# Reading a minibinder's interface with a PsbP domain

Target, a PsbP C-terminal domain-containing protein from Candidatus Saccharibacteria: MKTKILKLILALVCFSVSAYTSYDYLLHEVPVYLKSKSLVEARTQKTRFLIPKQWQRIDVKNGKTEGYGDKLGKYNKSISGVGVTQDSERLVLPAAPDEAYELVRKMAYDSKELREDAKRFFTIKGLENCQATVDIKDDTLEQNGLVGIVRITSSCGSRPENTKMVTRLAVGREDGCLRYISVFSYNEYWKQNSKVFEEILNSASYIDTQSA

Starting design, a 94-residue minibinder: MSEEERMEELKRELKEALREFQPILLSRKYYSEEIKKELREAFKKLMDAIESKDFSEIKFFFLMQDLFAILIRAELQRIYEEYKRKRKSRRRRR

Backbone model:
Amino acid sequence: MKTKILKLILALVCFSVSAYTSYDYLLHEVPVYLKSKSLVEARTQKTRFLIPKQWQRIDVKNGKTEGYGDKLGKYNKSISGVGVTQDSERLVLPAAPDEAYELVRKMAYDSKELREDAKRFFTIKGLENCQATVDIKDDTLEQNGLVGIVRITSSCGSRPENTKMVTRLAVGREDGCLRYISVFSYNEYWKQNSKVFEEILNSASYIDTQSA
Amino acid sequence: MSEEERMEELKRELKEALREFQPILLSRKYYSEEIKKELREAFKKLMDAIESKDFSEIKFFFLMQDLFAILIRAELQRIYEEYKRKRKSRRRRR
Repeated sequence: MKTKILKLILALVCFSVSAYTSYDYLLHEVPVYLKSKSLVEARTQKTRFLIPKQWQRIDVKNGKTEGYGDKLGKYNKSISGVGVTQDSERLVLPAAPDEAYELVRKMAYDSKELREDAKRFFTIKGLENCQATVDIKDDTLEQNGLVGIVRITSSCGSRPENTKMVTRLAVGREDGCLRYISVFSYNEYWKQNSKVFEEILNSASYIDTQSA
Repeated sequence: MSEEERMEELKRELKEALREFQPILLSRKYYSEEIKKELREAFKKLMDAIESKDFSEIKFFFLMQDLFAILIRAELQRIYEEYKRKRKSRRRRR
């Protein structure tokens, strides 16, 4: 009697755990992949970029970063988004491509404090047992009115539910101001949607305020 | 564990991490007082967002990106000043 009841309870727990993990896994596996013609133009902070048409504007009270993300429905676990930050008149850099490249690259590669700070942040966002990593790579000298582009990849852990962010750090050729274009998502969504996420990052363009 | 319990655990972990991180940044002697003021404001916005009734991980992430923008600017200001000094030195030699 007691042994049969214990076995039933264990079976119910196992089924419940399995159903929960399968449901959670399926939510993260639902693809955000879109054909390139399903991307639409978004504009914010003197930056033009492409987004999946179903993504919605995300407004943060008193925030400087503006952007778009996947539907914030009943299951907040499926977050994917793009955020753009412009560092306005507080620091104006040379916008000649070679000079901007030297400064942004030197900052990205030489600042140990920034690397450690990024690791602390991704440890905050990741699971308790993950160690954040930060990888910095040269990107392109000039693209779409942005110069001195460096790509910063930050991730916490390698499991599907851990997060990854890629930031393109650049200077606007026309205004000399620093720009951050970041795409973030769960690792497994990156695997399934990397082409779309790369297209978002690569679509970033400087736009003149007079033409806005 | 319910979604409410998981969310409250996340909020507690975020608060604890912010409380550990903020003093590290504010103790940096090479940061200007302007940078430190911006950092205090950014950390306050992050803490307020965690305690907000409409807390959202993506909104918190955007506020984290705001904080990173301050950190990047602080580092790049130092590097740009060094760059400018090197250019002045080269001009004087000519």

The binder's third helix lies against target strands carrying Y180 and F184, between the target's I58–T65 loop and its helical residues E99 to K125. The binder's first helix also meets this helical side. All structures and binding effects here are inferred by computation, not observed.

Each step mutates the template, the best design so far. Mutated residues are the binder's, and the partners they contact are the target's.

## The third helix and its surroundings

Q: In the starting template, F62 rests against target I58, V60, T65, G67, V82, G83 and F184. Is F62S predicted to damage binding?

A: Yes, predicted binding suffers. S62 only hydrogen-bonds to N62. Glycines leave room for an aromatic ring on the sheet, and serine is probably too small and polar to fill it.

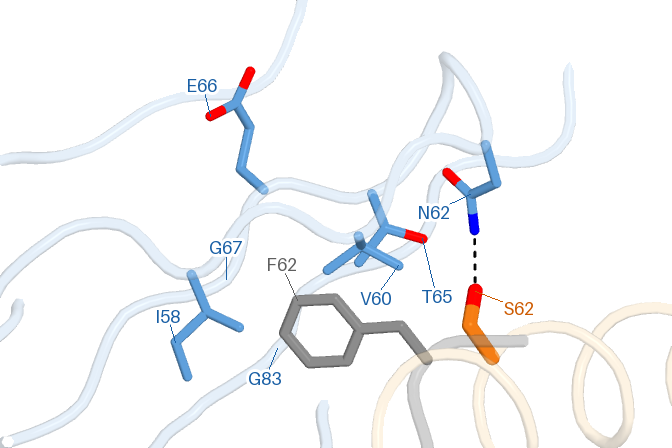
F62S near target V60, N62 and G83, with the old side chain gray, the new one orange and target residues blue. Throughout, dashed lines are the polar contacts of just the one model drawn; the text counts only contacts that most of the models share.

Q: F21 contacts D117, R120 and F121; Q65 hydrogen-bonds to G83, T85 and S182; I72 sits among M107, L114, L169 and Y180. Is F21L+Q65K+I72P tolerated without loss of predicted affinity?

A: No, predicted affinity falls sharply, and no reliable bound arrangement emerges. Proline may disrupt the main binding helix, though no mutation is isolated.

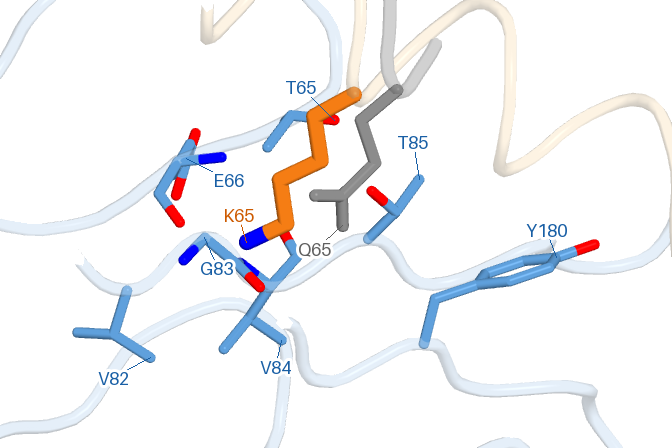
Q65K near target G83, T85 and Y180, with the variant overlaid on the earlier pose.

Q: I72L alone changes the residue nestled among M107, L114, L169 and Y180. Is this variant expected to bind less well than the template?

A: No, it should bind better, and it becomes the template. L72 keeps the same partners, so these don't explain the gain. Leucine favors helices more than isoleucine does and may fit this hydrophobic pocket better.

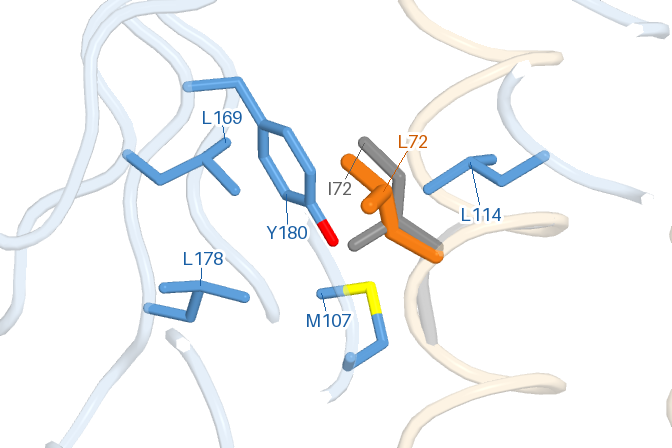
I72L among target M107, L114, L169 and Y180.

## The flanking helices and loops

Q: E13, in the first helix, lies against I124, K125 and G126. Could E13R weaken the interaction?

A: Unlikely; predicted binding stays similar, and the template stands. R13 touches L127 and hydrogen-bonds to the G126 and L127 backbone, apparently an even trade.

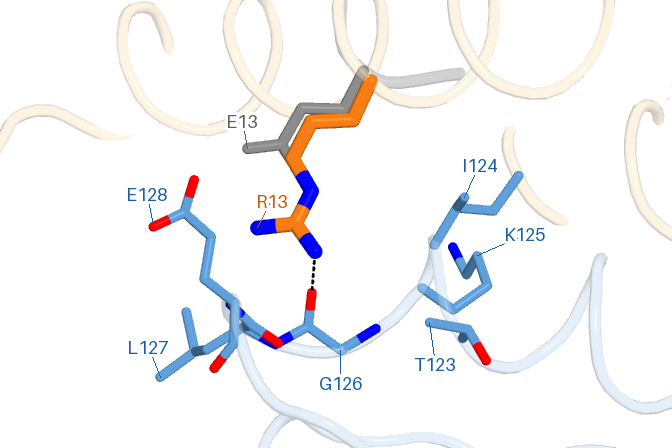
E13R beside target I124 to E128.

Q: K59 touches target I58 and V60. Does K59E damage modelled binding?

A: It doesn't; modelled binding is stable, and the template is kept. E59 still meets V60. Neither residue forms a salt bridge with the target, so charge probably matters little here.

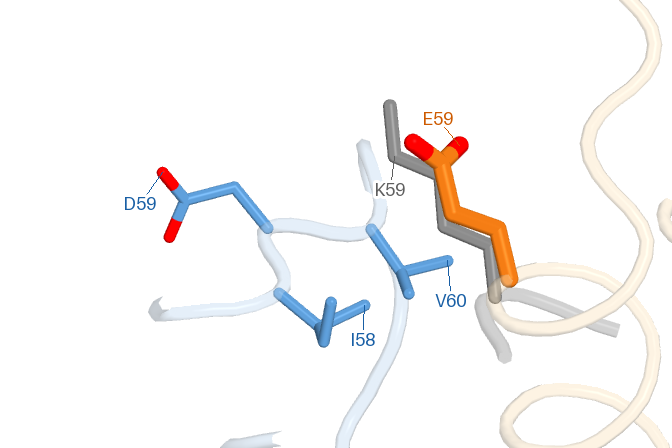
K59E beside target I58, D59 and V60.

Q: A17 has no steady partner, and F61 contacts F121, T163, M165 and F184. E75 touches M107 and hydrogen-bonds to S111, close to the like-charged E113. Is A17E+F61I+E75Y tolerated without loss of predicted affinity?

A: No, predicted affinity drops. E17 meets I124, I61 touches only K125 and F184, and Y75 keeps its partners while adding L114. Placing a charge against hydrophobic I124 may be costly, but the three effects can't be separated.

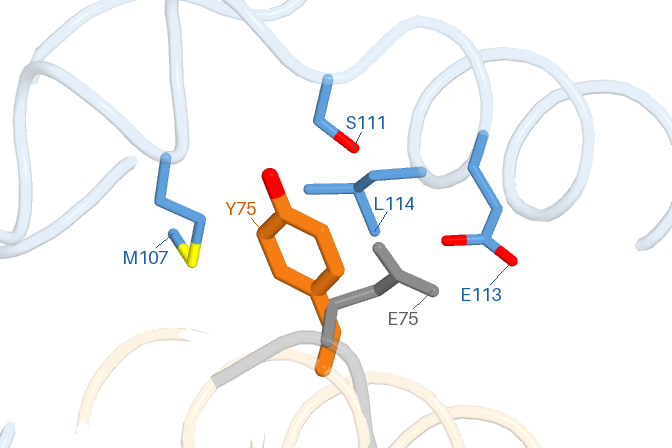
E75Y near target M107, S111, E113 and L114.

Q: E4 has no steady partner, M64 rests on F121, and D66 hydrogen-bonds to K64 and T65. Is the E4R+M64E+D66L variant expected to bind less well?

A: Yes, far less well, and the modelled binder shifts position. R4 remains unengaged, E64 meets F121 and K125, and L66 only grazes K64. Leucine's side chain cannot replace aspartate's hydrogen bonds, and glutamate is a poor match for an aromatic face; either may contribute.

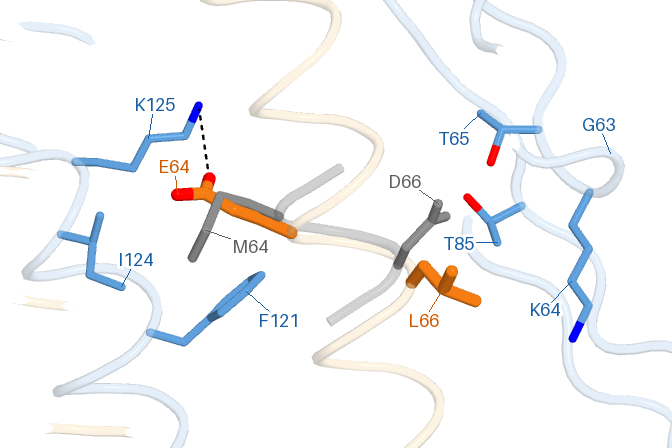
D66L and M64E near target K64, T65, F121 and K125.

Q: F21 lies on D117 and R120, I50 has no steady partner, and R78 forms a salt bridge with E113. Could F21L+I50V+R78K weaken the interaction?

A: Yes, the prediction is weaker binding. L21 keeps only R120, V50 stays uninvolved, and K78 scarcely reaches E113. These conservative swaps may together cost too much reach.

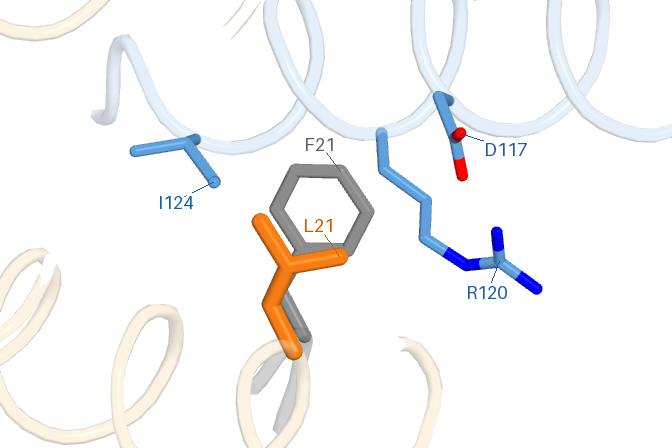
F21L near target D117, R120 and I124.

Q: A69 presses against Y180. Is A69G predicted to damage binding?

A: Yes, predicted binding suffers. G69 offers Y180 only a backbone hydrogen bond. Losing the methyl group probably leaves a gap and makes the helix more flexible.

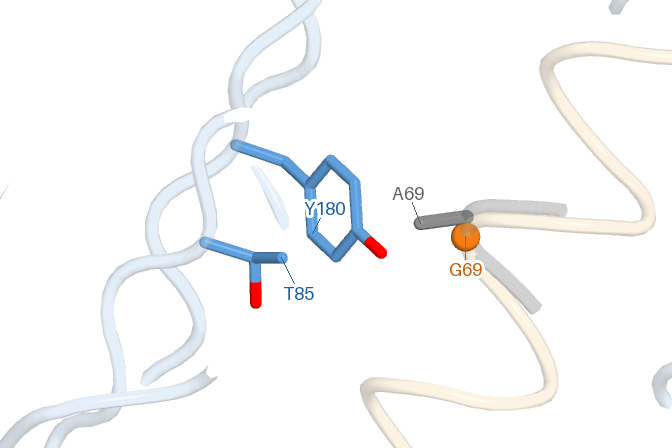
A69G near target T85 and Y180.

Q: M7 grazes K74, E13 lies on I124, K125 and G126, and Y30 brushes E113. Is M7L+E13H+Y30D tolerated without loss of predicted affinity?

A: No, predicted affinity declines. The binder shifts, L7 grazes Y20, and neither H13 nor D30 holds a partner. Binder F21 also leaves D117 and R120. Repulsion between D30 and E113 is one possible cause among the three changes.

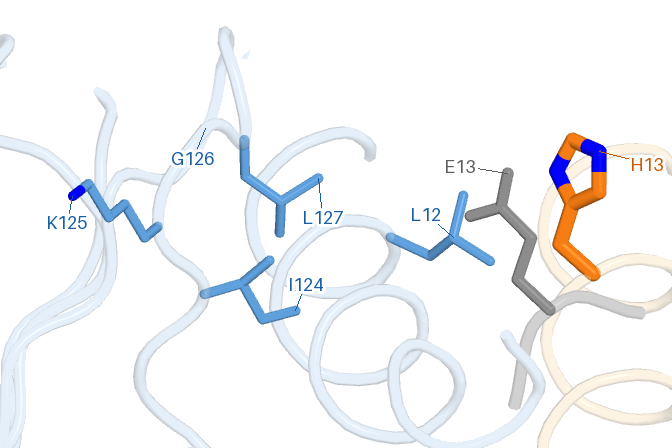
E13H near target I124, K125, G126 and L127.

Q: R28, in a binder loop, touches E113 and forms a salt bridge with D117, although R120 is close. Is the R28H variant expected to bind less well?

A: Yes, less well. The modelled binder moves, H28 meets K7 instead, and binder F21 again loses D117 and R120. Shorter and mostly uncharged, histidine probably cannot anchor the loop to this acidic patch.

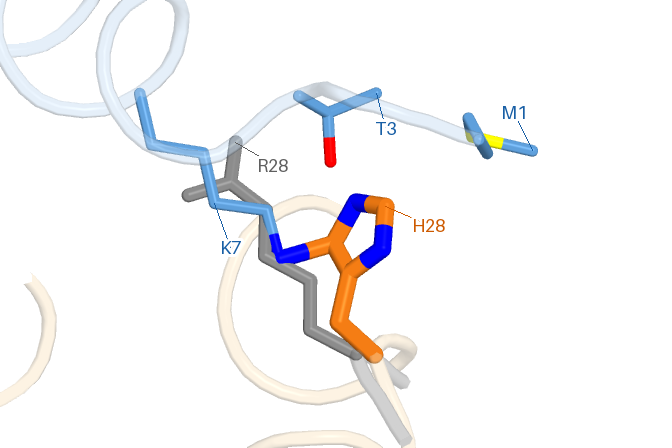
R28H near target M1, T3 and K7, with the old binder overlaid on the new pose.

## Along the third helix

Q: E75 touches M107 and hydrogen-bonds to S111, near E113. Could E75S weaken the interaction?

A: Yes, it is predicted to. S75 merely skims L114. Removing a negative charge near E113 apparently doesn't repay the lost packing and hydrogen bond.

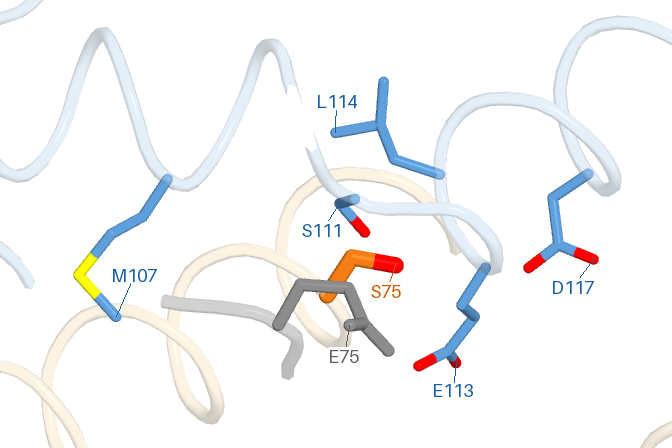
E75S near target M107, S111, E113 and L114.

Q: Binder I58 contacts target I58, G69, I79 and F184. Does I58M damage modelled binding?

A: It does; modelled binding suffers. M58 keeps target I58 and F184 but exchanges G69 and I79 for S78. A compact, branched side chain may fit here better than a flexible one.

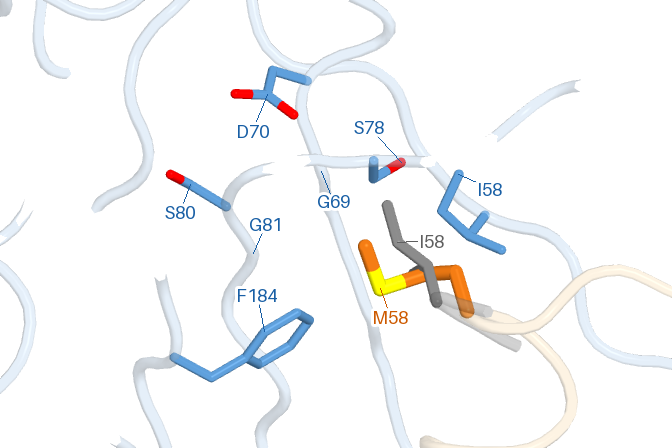
I58M near target I58, G69, S78 and F184.

Q: L14 brushes I124, and F61 contacts F121, T163, M165 and F184. Q65 touches T65 and hydrogen-bonds to G83, T85, Y180 and S182. Is L14I+F61I+Q65D tolerated without loss of predicted affinity?

A: Yes, predicted affinity even improves, making this the template. I14 meets L127, and I61 touches K125, L127 and F184. D65 forms a salt bridge with K125 and a hydrogen bond to Y180. The charge pair and the packing around L127 may both help. F61I also appeared in a weaker combination, so it earns no separate credit.

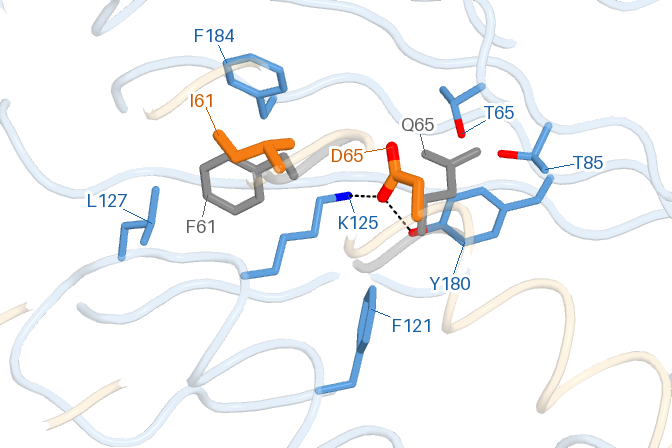
Q65D and F61I near target K125, L127, Y180 and F184.

Q: In this template, E13 grazes N129, and E75 touches M107 and L114 and hydrogen-bonds to S111. Y80 covers L91 to P94 and L103. Is the E13R+E75Y+Y80L variant expected to bind less well?

A: No, it should bind better, and all three mutations are kept. R13 hydrogen-bonds to the E128 backbone, and L80 retains L91, L93 and L103. Y75 lies against E113 and L114, hydrogen-bonding to their backbone and to D117. Tyrosine plausibly removes repulsion while preserving reach. However, E75Y was earlier part of a weaker variant and E13R alone was neutral, so the source of the gain is uncertain.

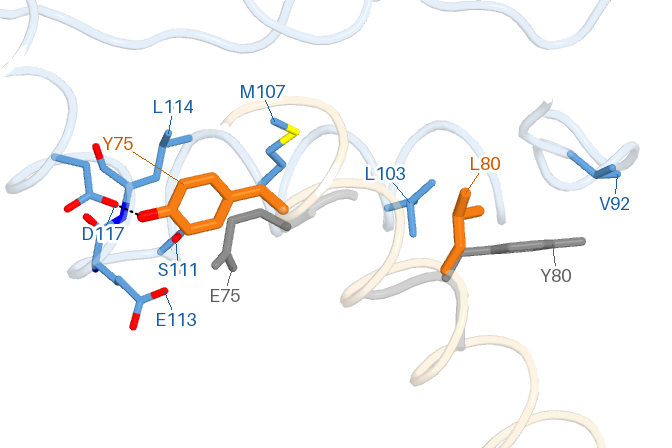
E75Y and Y80L near target V92, L103, E113, L114 and D117.

## The whole interface

The best design carries E13R+L14I+F61I+Q65D+I72L+E75Y+Y80L and is predicted, with a confidently modelled interface, to bind far better than the start.

Final design: MSEEERMEELKRRIKEALREFQPILLSRKYYSEEIKKELREAFKKLMDAIESKDFSEIKFIFLMDDLFAILLRAYLQRILEEYKRKRKSRRRRR

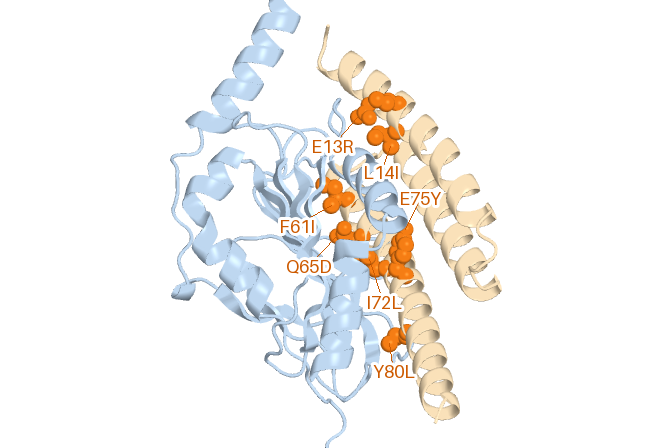
The final complex, with the target pale blue, the binder pale orange and the changed side chains as orange spheres.

The predictions favor close hydrophobic packing along the binder's third helix: isoleucine at 58 and an aromatic ring at 62 beside target F184, alanine at 69 against target Y180, and leucine at 72 by target M107 and L169. They also favor arginine at binder 28 for the target's acidic E113 and D117, and a side chain with reach at binder 75. Charge at binder 13 and 59 appears to matter little.

Evidence from combined mutations is less certain. It favors binder D65 opposite target K125, I14 and I61 around target L127, and Y75 and L80 farther along the third helix, while retaining binder F21, M64, D66 and R78.

The predictions argue against shrinking binder 62, 69 or 75, against methionine at 58 or histidine at 28, and, tentatively, against proline within the third helix.